User: The target is the four-helix bundle copper-binding protein from Bacillus weihaiensis.

Target sequence: MYTKAYKEEWNVNHQQIQECIQACIEAMTASNACYSACLEEDHVKEMTECIKLDRECADICRVAITSMQTHSPFMMEICKLCADVCEACAKECDKHPHDHCRKCAEACYRCANLCRNMSA

Starting minibinder: MLSKEELRRFFREIFRRIDAAKYESDSLEEASARLNAIFRFLQNNPDALFAAVAPSDEDEVYDLLRLAYKRIYEYQKELEEEAAQ

Co-folded model of the target and the binder:
Amino acid sequence: MYTKAYKEEWNVNHQQIQECIQACIEAMTASNACYSACLEEDHVKEMTECIKLDRECADICRVAITSMQTHSPFMMEICKLCADVCEACAKECDKHPHDHCRKCAEACYRCANLCRNMSA
Amino acid sequence: MLSKEELRRFFREIFRRIDAAKYESDSLEEASARLNAIFRFLQNNPDALFAAVAPSDEDEVYDLLRLAYKRIYEYQKELEEEAAQ
């Protein structure tokens, strides 16, 4: 009942959903690339948290994409979690000077913005 | 082609507008709408920005976009928390 009433008040157009899907694809791509690049860094132990969050971010982005494409009744909750994970990943990437971290943080902050809008 | 100084001036104005949306709006709804408008402007023009700068300046575009998206996200999150009080 509560979830149904909220969905009836929430008006999300098709274009907004497609933009969020595309941002999740880009964040997933950047997180996977960052994951691989972090493993190749000379000081890989310093990248441990970034590696973990890159993995988490890519995984939740994949789930969020599917939930939006299939119009899951859990789409809002999944996108809220995706925004939180993308934020955490971006903040961790911000701590590192590497090009792959910079690009990943940019993609993840952009994705977090769009996913939060989907859950609003 | 944008020079490095022109790129920096462009983003200086962007950050000024982001801050103004947060601190100079008349309501939480207005602040959020202004932040979203800036976000959508940046999101719709990234290829134009990358095409307008020398390849050696592309890393700075990524940095400036990252910082802008971060600040917009943080302000939107703060506005959402204020609205829930």
């Amino acid at each position: 009942m509560y979830t149904k009433a909220y969905k009836e008040e929430w008006n999300v157009n098709h274009q907004q959903i497609q933009e969020c899907i595309q941002a999740c694809i880009e964040a997933m791509t950047a997180s996977n690339a960052c994951y691989s690049a972090c493993l190749e860094e000379d000081h890989v132990k310093e990248m441990t948290e970034c590696i973990k969050l890159d993995r988490e971010c890519a995984d939740i982005c994949r789930v969020a994409i599917t939930s939006m494409q299939t119009h899951s009744p859990f789409m809002m909750e999944i996108c809220k979690l995706c925004a939180d994970v993308c934020e955490a990943c971006a903040k961790e990437c911000d701590k590192h000077p590497h090009d792959h971290c910079r690009k990943c943080a940019e993609a993840c902050y952009r994705c977090a913005n769009l996913c939060r809008n989907m859950s609003a | 082609m944008l020079s490095k100084e022109e790129l920096r001036r462009f983003f200086r104005e962007i950050f000024r507008r982001i801050d103004a949306a947060k601190y100079e709006s008349d309501s939480l709804e207005e602040a959020s709408a202004r932040l979203n408008a800036i976000f959508r402007f940046l999101q719709n023009n990234p290829d134009a920005l990358f095409a307008a700068v020398a390849p050696s300046d592309e890393d700075e575009v990524y940095d400036l976009l990252r910082l802008a998206y971060k600040r917009i996200y943080e302000y939107q999150k703060e506005l959402e928390e204020e609205a829930a009080q």

Expert: Every structure and binding verdict here comes from computation, not experiment.

User: Is binding to the target lower or higher after the binder swap p.Glu80Leu?

Expert: Neither; it is predicted to be essentially the same. Glu80, on binder helix 3, forms a salt bridge with target Arg116, while leucine rests against that arginine. The charge pair seems dispensable here. The starting design remains the template, meaning the best design so far, on which each swap is made.

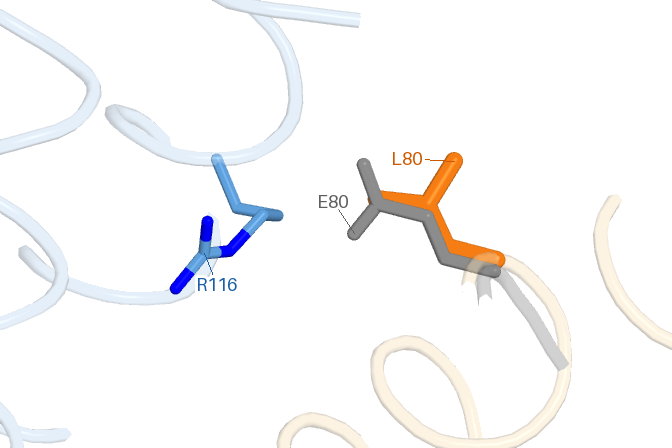
The p.Glu80Leu swap beside target Arg116, with the old side chain gray, the new one orange and the target blue. Throughout, dashed lines are the polar contacts of just the one model drawn; the description keeps to bonds found in a majority of the models.

User: How does p.Tyr73Asn stack up against the template?

Expert: Far behind it in predicted binding. Tyr73, on binder helix 3, lies against target Glu87, Ala112, Asn113 and Arg116, hydrogen bonding to Glu87 and Arg116. Asparagine keeps those bonds and adds a backbone hydrogen bond with Asn113, but loses the packing. Binder Glu80 also loses its salt bridge. Polar links apparently cannot replace the ring's broad surface.

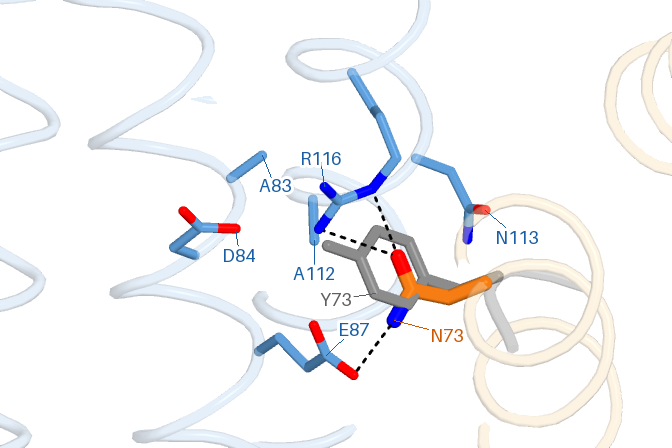
The p.Tyr73Asn swap among target Glu87, Ala112, Asn113 and Arg116.

User: Does p.Tyr23Phe give better affinity than the template has?

Expert: No, predicted affinity is about equal. Neither ring makes lasting contact with the target from this spot on binder helix 1, which probably explains why removing the hydroxyl matters little.

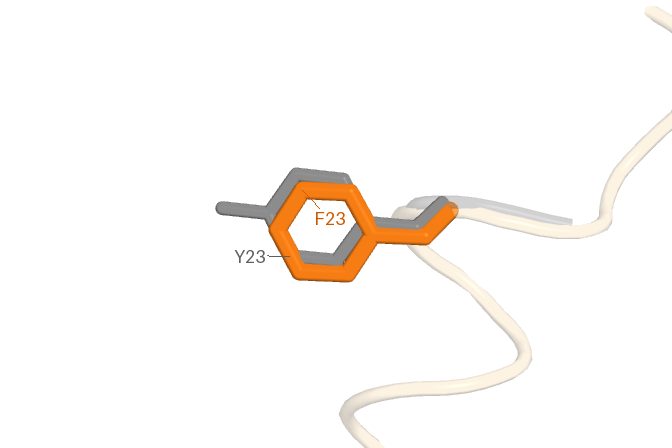
The p.Tyr23Phe swap, with no target residue near enough to show.

User: What verdict would you give p.Leu65Lys?

Expert: Unfavourable; modelled binding goes down. Leu65, on binder helix 3, only grazes target Glu106, whereas lysine lies against it and forms a salt bridge. Binder Gln43 also gains a hydrogen bond and packing with target Arg110. These gains do not explain the decline.

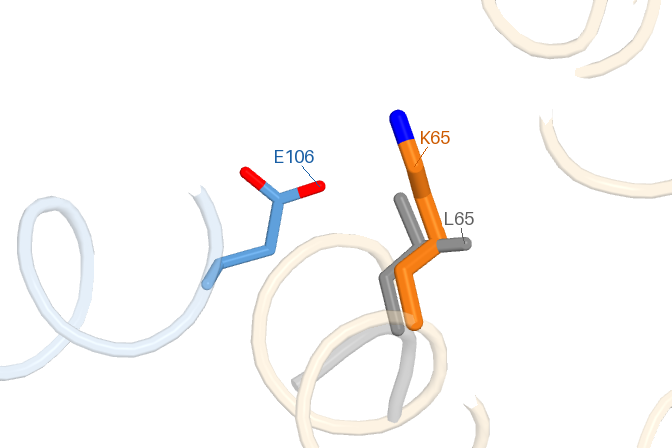
The p.Leu65Lys swap next to target Glu106.

User: How would p.Tyr73His change the interaction?

Expert: It is predicted to weaken it greatly. Histidine still hydrogen bonds to target Glu87 and sits against Glu87 and Ala112, but gives up tyrosine's contacts with Asn113 and Arg116. The smaller ring seems unable to span this patch.

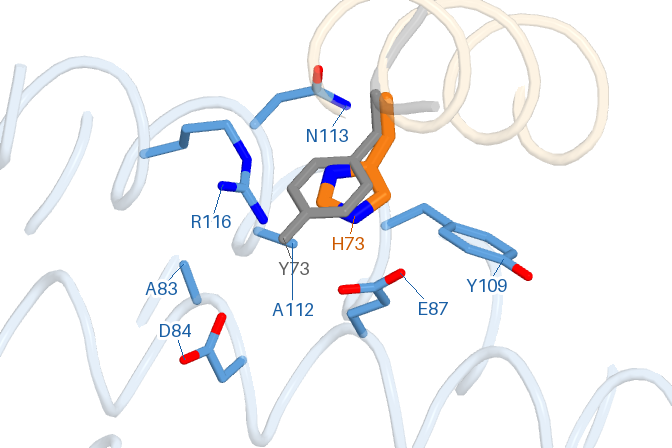
The p.Tyr73His swap with target Glu87, Ala112, Asn113 and Arg116.

User: I'm worried p.Arg40Lys might wreck binding. Should I be?

Expert: No, it seems to leave predicted binding alone. Arg40, on binder helix 2, forms a salt bridge with target Glu19. The shorter lysine keeps the charge but finds no stable partner, suggesting that this bridge contributes little.

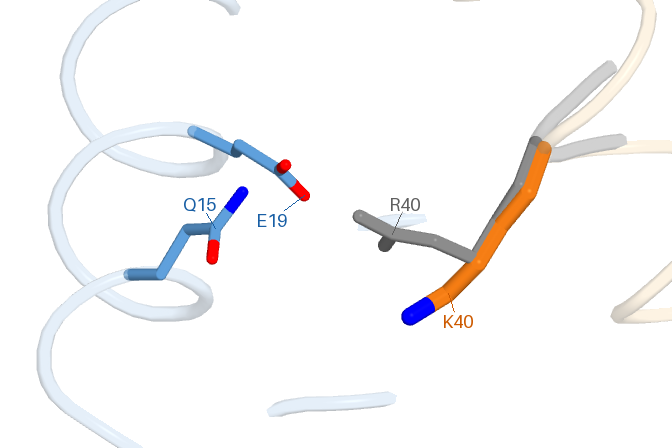
The p.Arg40Lys swap near target Gln15 and Glu19.

User: Is binding lower or higher after p.Tyr73Ile?

Expert: Much lower, by prediction. Isoleucine touches target Ala112, Asn113 and Arg116, but loses Glu87, and its side chain cannot hydrogen bond. Binder Lys77 also ends up near the similarly charged target Lys91. A branched hydrophobic group appears to be a poor substitute for the long, flat tyrosine.

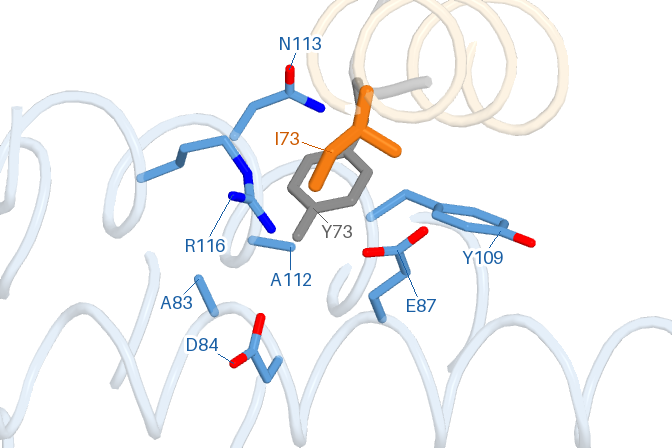
The p.Tyr73Ile swap amid target Glu87, Ala112, Asn113 and Arg116.

User: How does the p.Pro46Arg design compare with the template?

Expert: Ahead of it in predicted binding, so it becomes the template. Pro46, on binder helix 2, has no persistent target contact. Arginine reaches target Glu106 for a salt bridge and lies along target Arg110, apparently gaining enough to offset the neighbouring positive charge. Binder Gln43, Leu65 and Gln76 also settle against target Arg110, Glu106 and Arg116, respectively. The gain comes even though binder Tyr73 loses its hydrogen bonds.

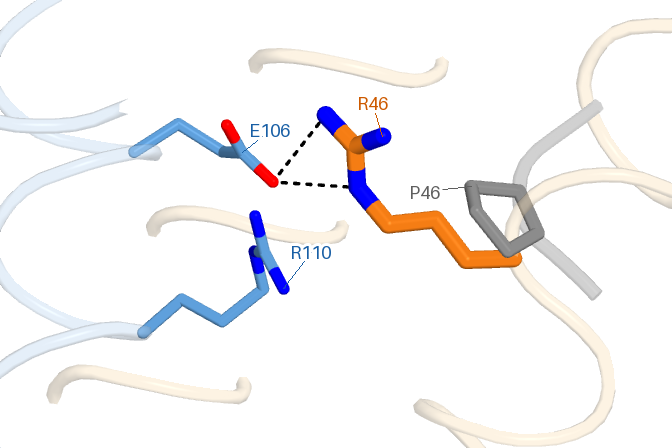
The p.Pro46Arg swap beside target Glu106 and Arg110.

User: Does p.Asn36Trp improve on this template's affinity?

Expert: No, computed affinity is about equal. In this template, Asn36 on binder helix 2 only brushes target Asn117. Tryptophan leans on target Asn113 and Asn117, and binder Tyr73 regains its hydrogen bonds, but binder Gln76 and Lys77 lose some packing. These shifts may cancel out.

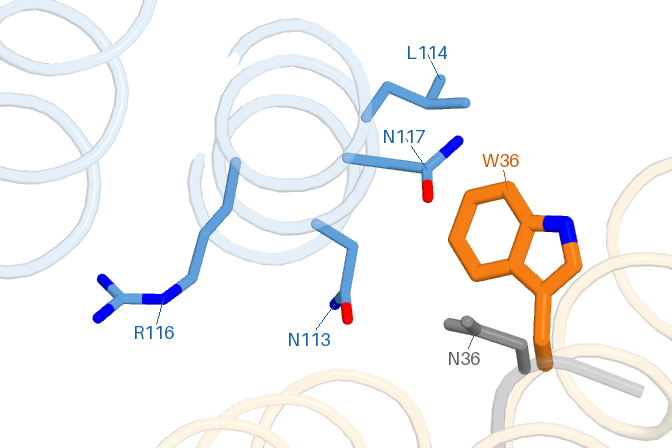
The p.Asn36Trp swap near target Asn113, Leu114, Arg116 and Asn117.

User: What is your verdict on p.Ser32Trp?

Expert: Neutral; predicted binding is flat. Ser32, on binder helix 2, has no settled contact with the target, and even tryptophan only skims target Asn117. The position seems too peripheral for added bulk to help.

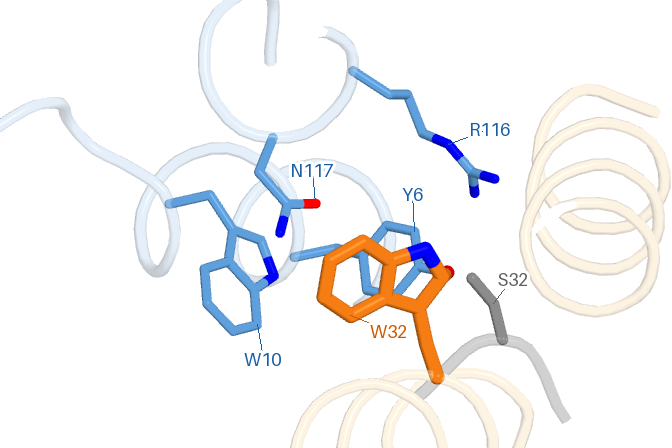
The p.Ser32Trp swap with target Tyr6, Trp10, Arg116 and Asn117.

User: What would p.Tyr73Arg do to the interaction?

Expert: It is expected to weaken it severely. The template's tyrosine rests on target Glu87, Ala112, Asn113 and Arg116. With arginine, the binder cannot be placed reliably, so its contacts are unknown. A flexible, charged chain may be a poor fit where the ring sits.

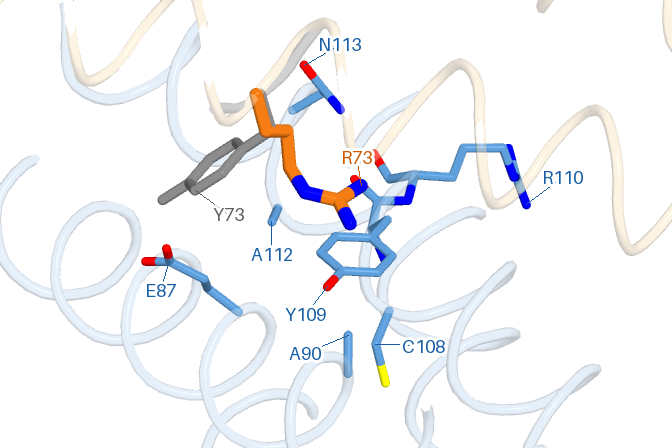
The p.Tyr73Arg design overlaid on the template's pose, near target Glu87, Tyr109, Ala112 and Asn113.

User: Should I worry about p.Tyr73Asn on the template that now carries Arg46?

Expert: Yes, binding is again predicted to worsen sharply. Asparagine makes hydrogen bonds to target Glu87 and Arg116, which tyrosine lacks in this template, yet the ring's packing disappears, as does binder Glu80's salt bridge. This supports the inference that fit matters more than hydrogen bonding here.

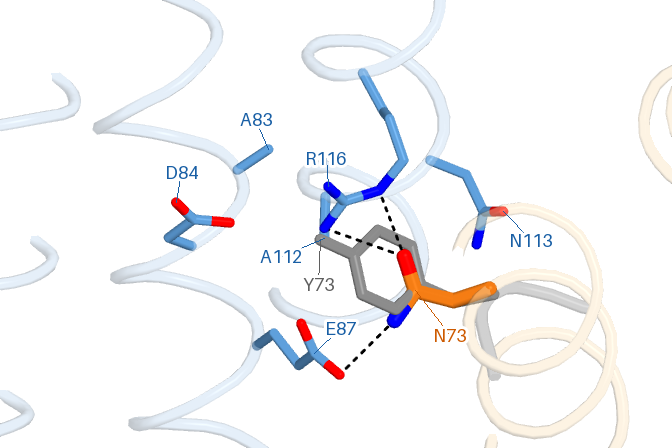
The p.Tyr73Asn swap beside target Glu87, Ala112, Asn113 and Arg116.

User: Is binding lower or higher after p.Gln43Val?

Expert: Higher, by prediction, so Val43 joins Arg46 in the template. Gln43, on binder helix 2, hydrogen bonds to target Glu19 and touches target Arg110. Valine drops the bond but stays against Arg110, while binder Asp59 gains a salt bridge with target Arg102. A compact nonpolar group may suit the hydrocarbon stretch of Arg110, though the contacts do not settle the cause.

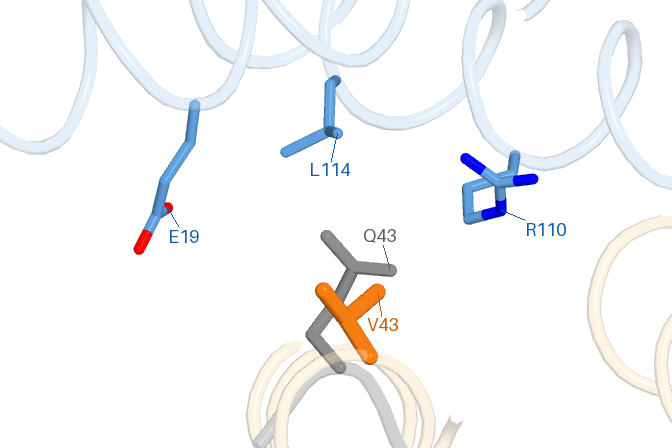
The p.Gln43Val swap among target Glu19, Arg110 and Leu114.

User: Where does p.Glu74Asp stand against that template?

Expert: Roughly level in modelled binding. Glu74, on binder helix 3, hardly meets target Lys91. Aspartate forms a salt bridge with it but sits near the negative target Glu87, and binder Lys70 loses its bridge to target Asp94. The electrostatic gains and losses plausibly balance.

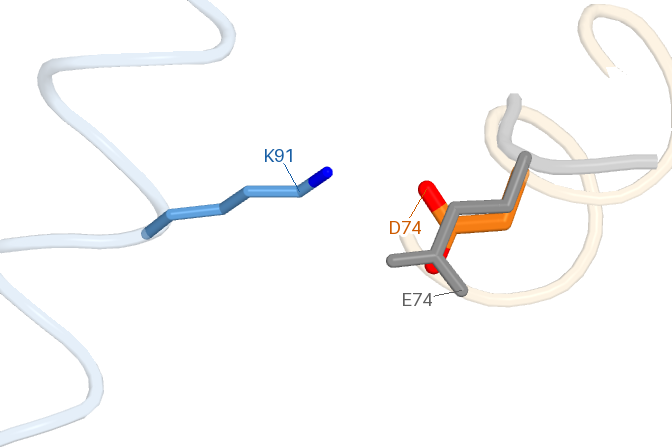
The p.Glu74Asp swap next to target Lys91.

User: Does p.Arg66Lys give better affinity than the template has?

Expert: No, expected affinity is about the same. From binder helix 3, either residue forms a salt bridge with target Asp94 and runs along target Ala105, Glu106 and Tyr109. A long chain with a positive tip seems sufficient.

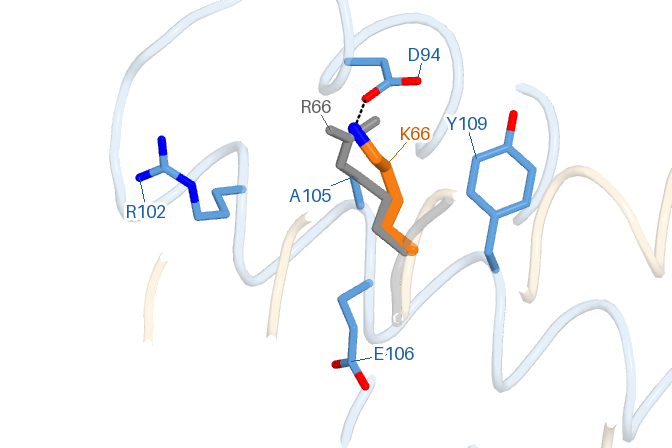
The p.Arg66Lys swap with target Asp94, Ala105, Glu106 and Tyr109.

User: How would you judge p.Asp59Glu?

Expert: Neutral; computed binding holds steady. At this position on binder helix 3, either acid touches target Arg102 and pairs with its charge, while staying near the negative target Asp99. The extra length leaves that arrangement intact.

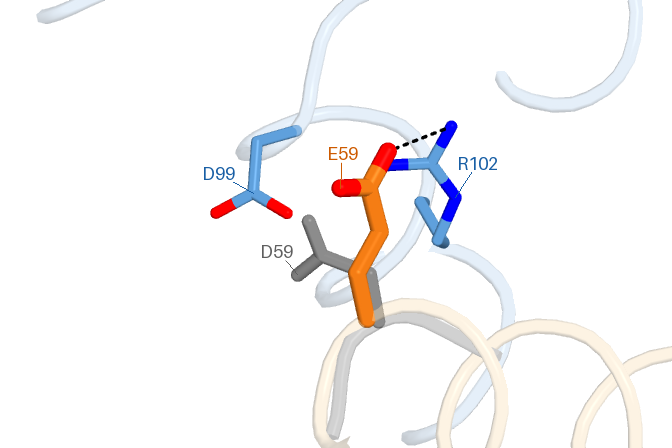
The p.Asp59Glu swap near target Asp99 and Arg102.

User: How would p.Tyr69Phe change the interaction?

Expert: It likely wouldn't, according to the prediction. Either ring, on binder helix 3, nestles against target Glu106, Tyr109 and Arg110, and the backbone hydrogen bond with target Asn113 persists. The hydroxyl appears unnecessary.

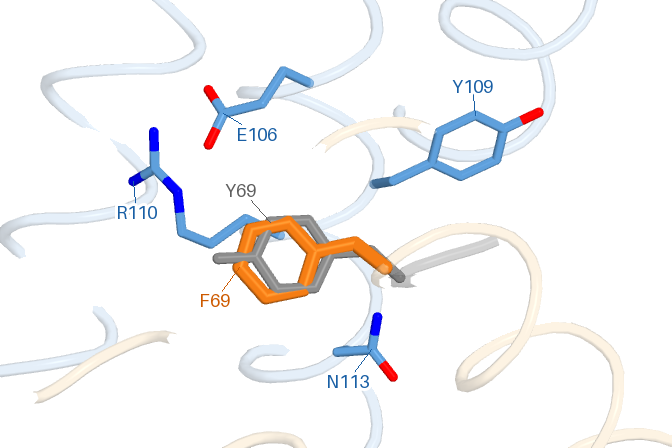
The p.Tyr69Phe swap among target Glu106, Tyr109, Arg110 and Asn113.

User: I'm worried p.Arg46Gln might hurt binding. Should I be?

Expert: Yes, binding is predicted to worsen, so the template keeps Arg46. Glutamine hydrogen bonds to target Glu106 and Arg110 and removes the like-charge pairing, but gives up the salt bridge and the packing along Arg110. Binder Asp59 also loses its bridge, though that happens without penalty in p.Tyr69Phe. Arginine's advantage over both proline and glutamine probably reflects its charge and reach.

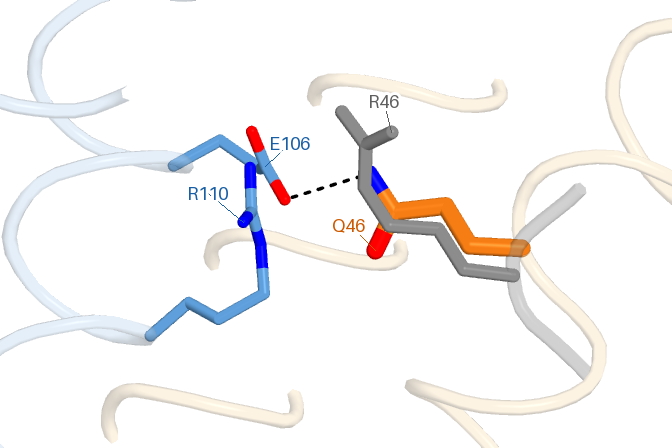
The p.Arg46Gln swap beside target Glu106 and Arg110.

User: Which design is best overall?

Expert: The p.Pro46Arg/p.Gln43Val design, which is predicted to bind far better than the starting one and has a confidently modelled interface.

Final sequence: MLSKEELRRFFREIFRRIDAAKYESDSLEEASARLNAIFRFLVNNRDALFAAVAPSDEDEVYDLLRLAYKRIYEYQKELEEEAAQ

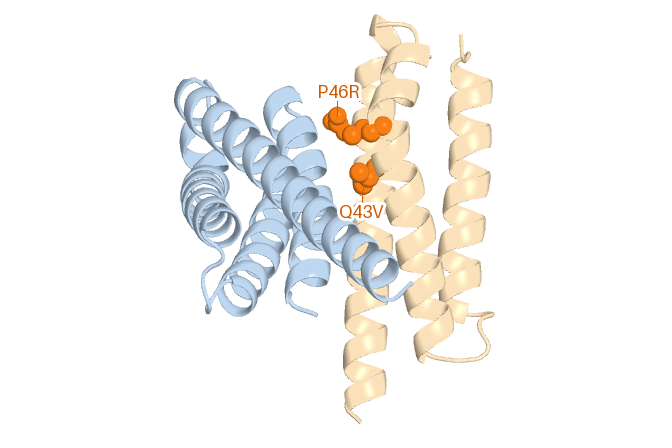
The whole final complex, with the target pale blue, the binder pale orange and the side chains from p.Pro46Arg/p.Gln43Val as orange spheres.

User: What does this target want from a binder?

Expert: The predictions favour tyrosine at binder position 73, covering target Glu87, Ala112, Asn113 and Arg116. Along the same helix, they accept tyrosine or phenylalanine at 69, arginine or lysine at 66 facing target Asp94, and either acid at 59 facing target Arg102. On binder helix 2, they favour a compact valine at 43 against target Arg110 and a long, positive arginine at 46 reaching target Glu106. Binder Phe39, Tyr62, Asp63, Lys70 and Lys77 also line the modelled interface, but no swap tests them.

The predictions argue against asparagine, histidine, isoleucine or arginine at binder position 73, lysine at 65, and trading arginine for glutamine at 46. Tryptophan at 32 or 36 brings no computed benefit, and the salt bridges from binder positions 40 and 80 each look expendable. An added salt bridge or hydrogen bond does not ensure better predicted binding, least of all when it replaces the packing of binder Tyr73.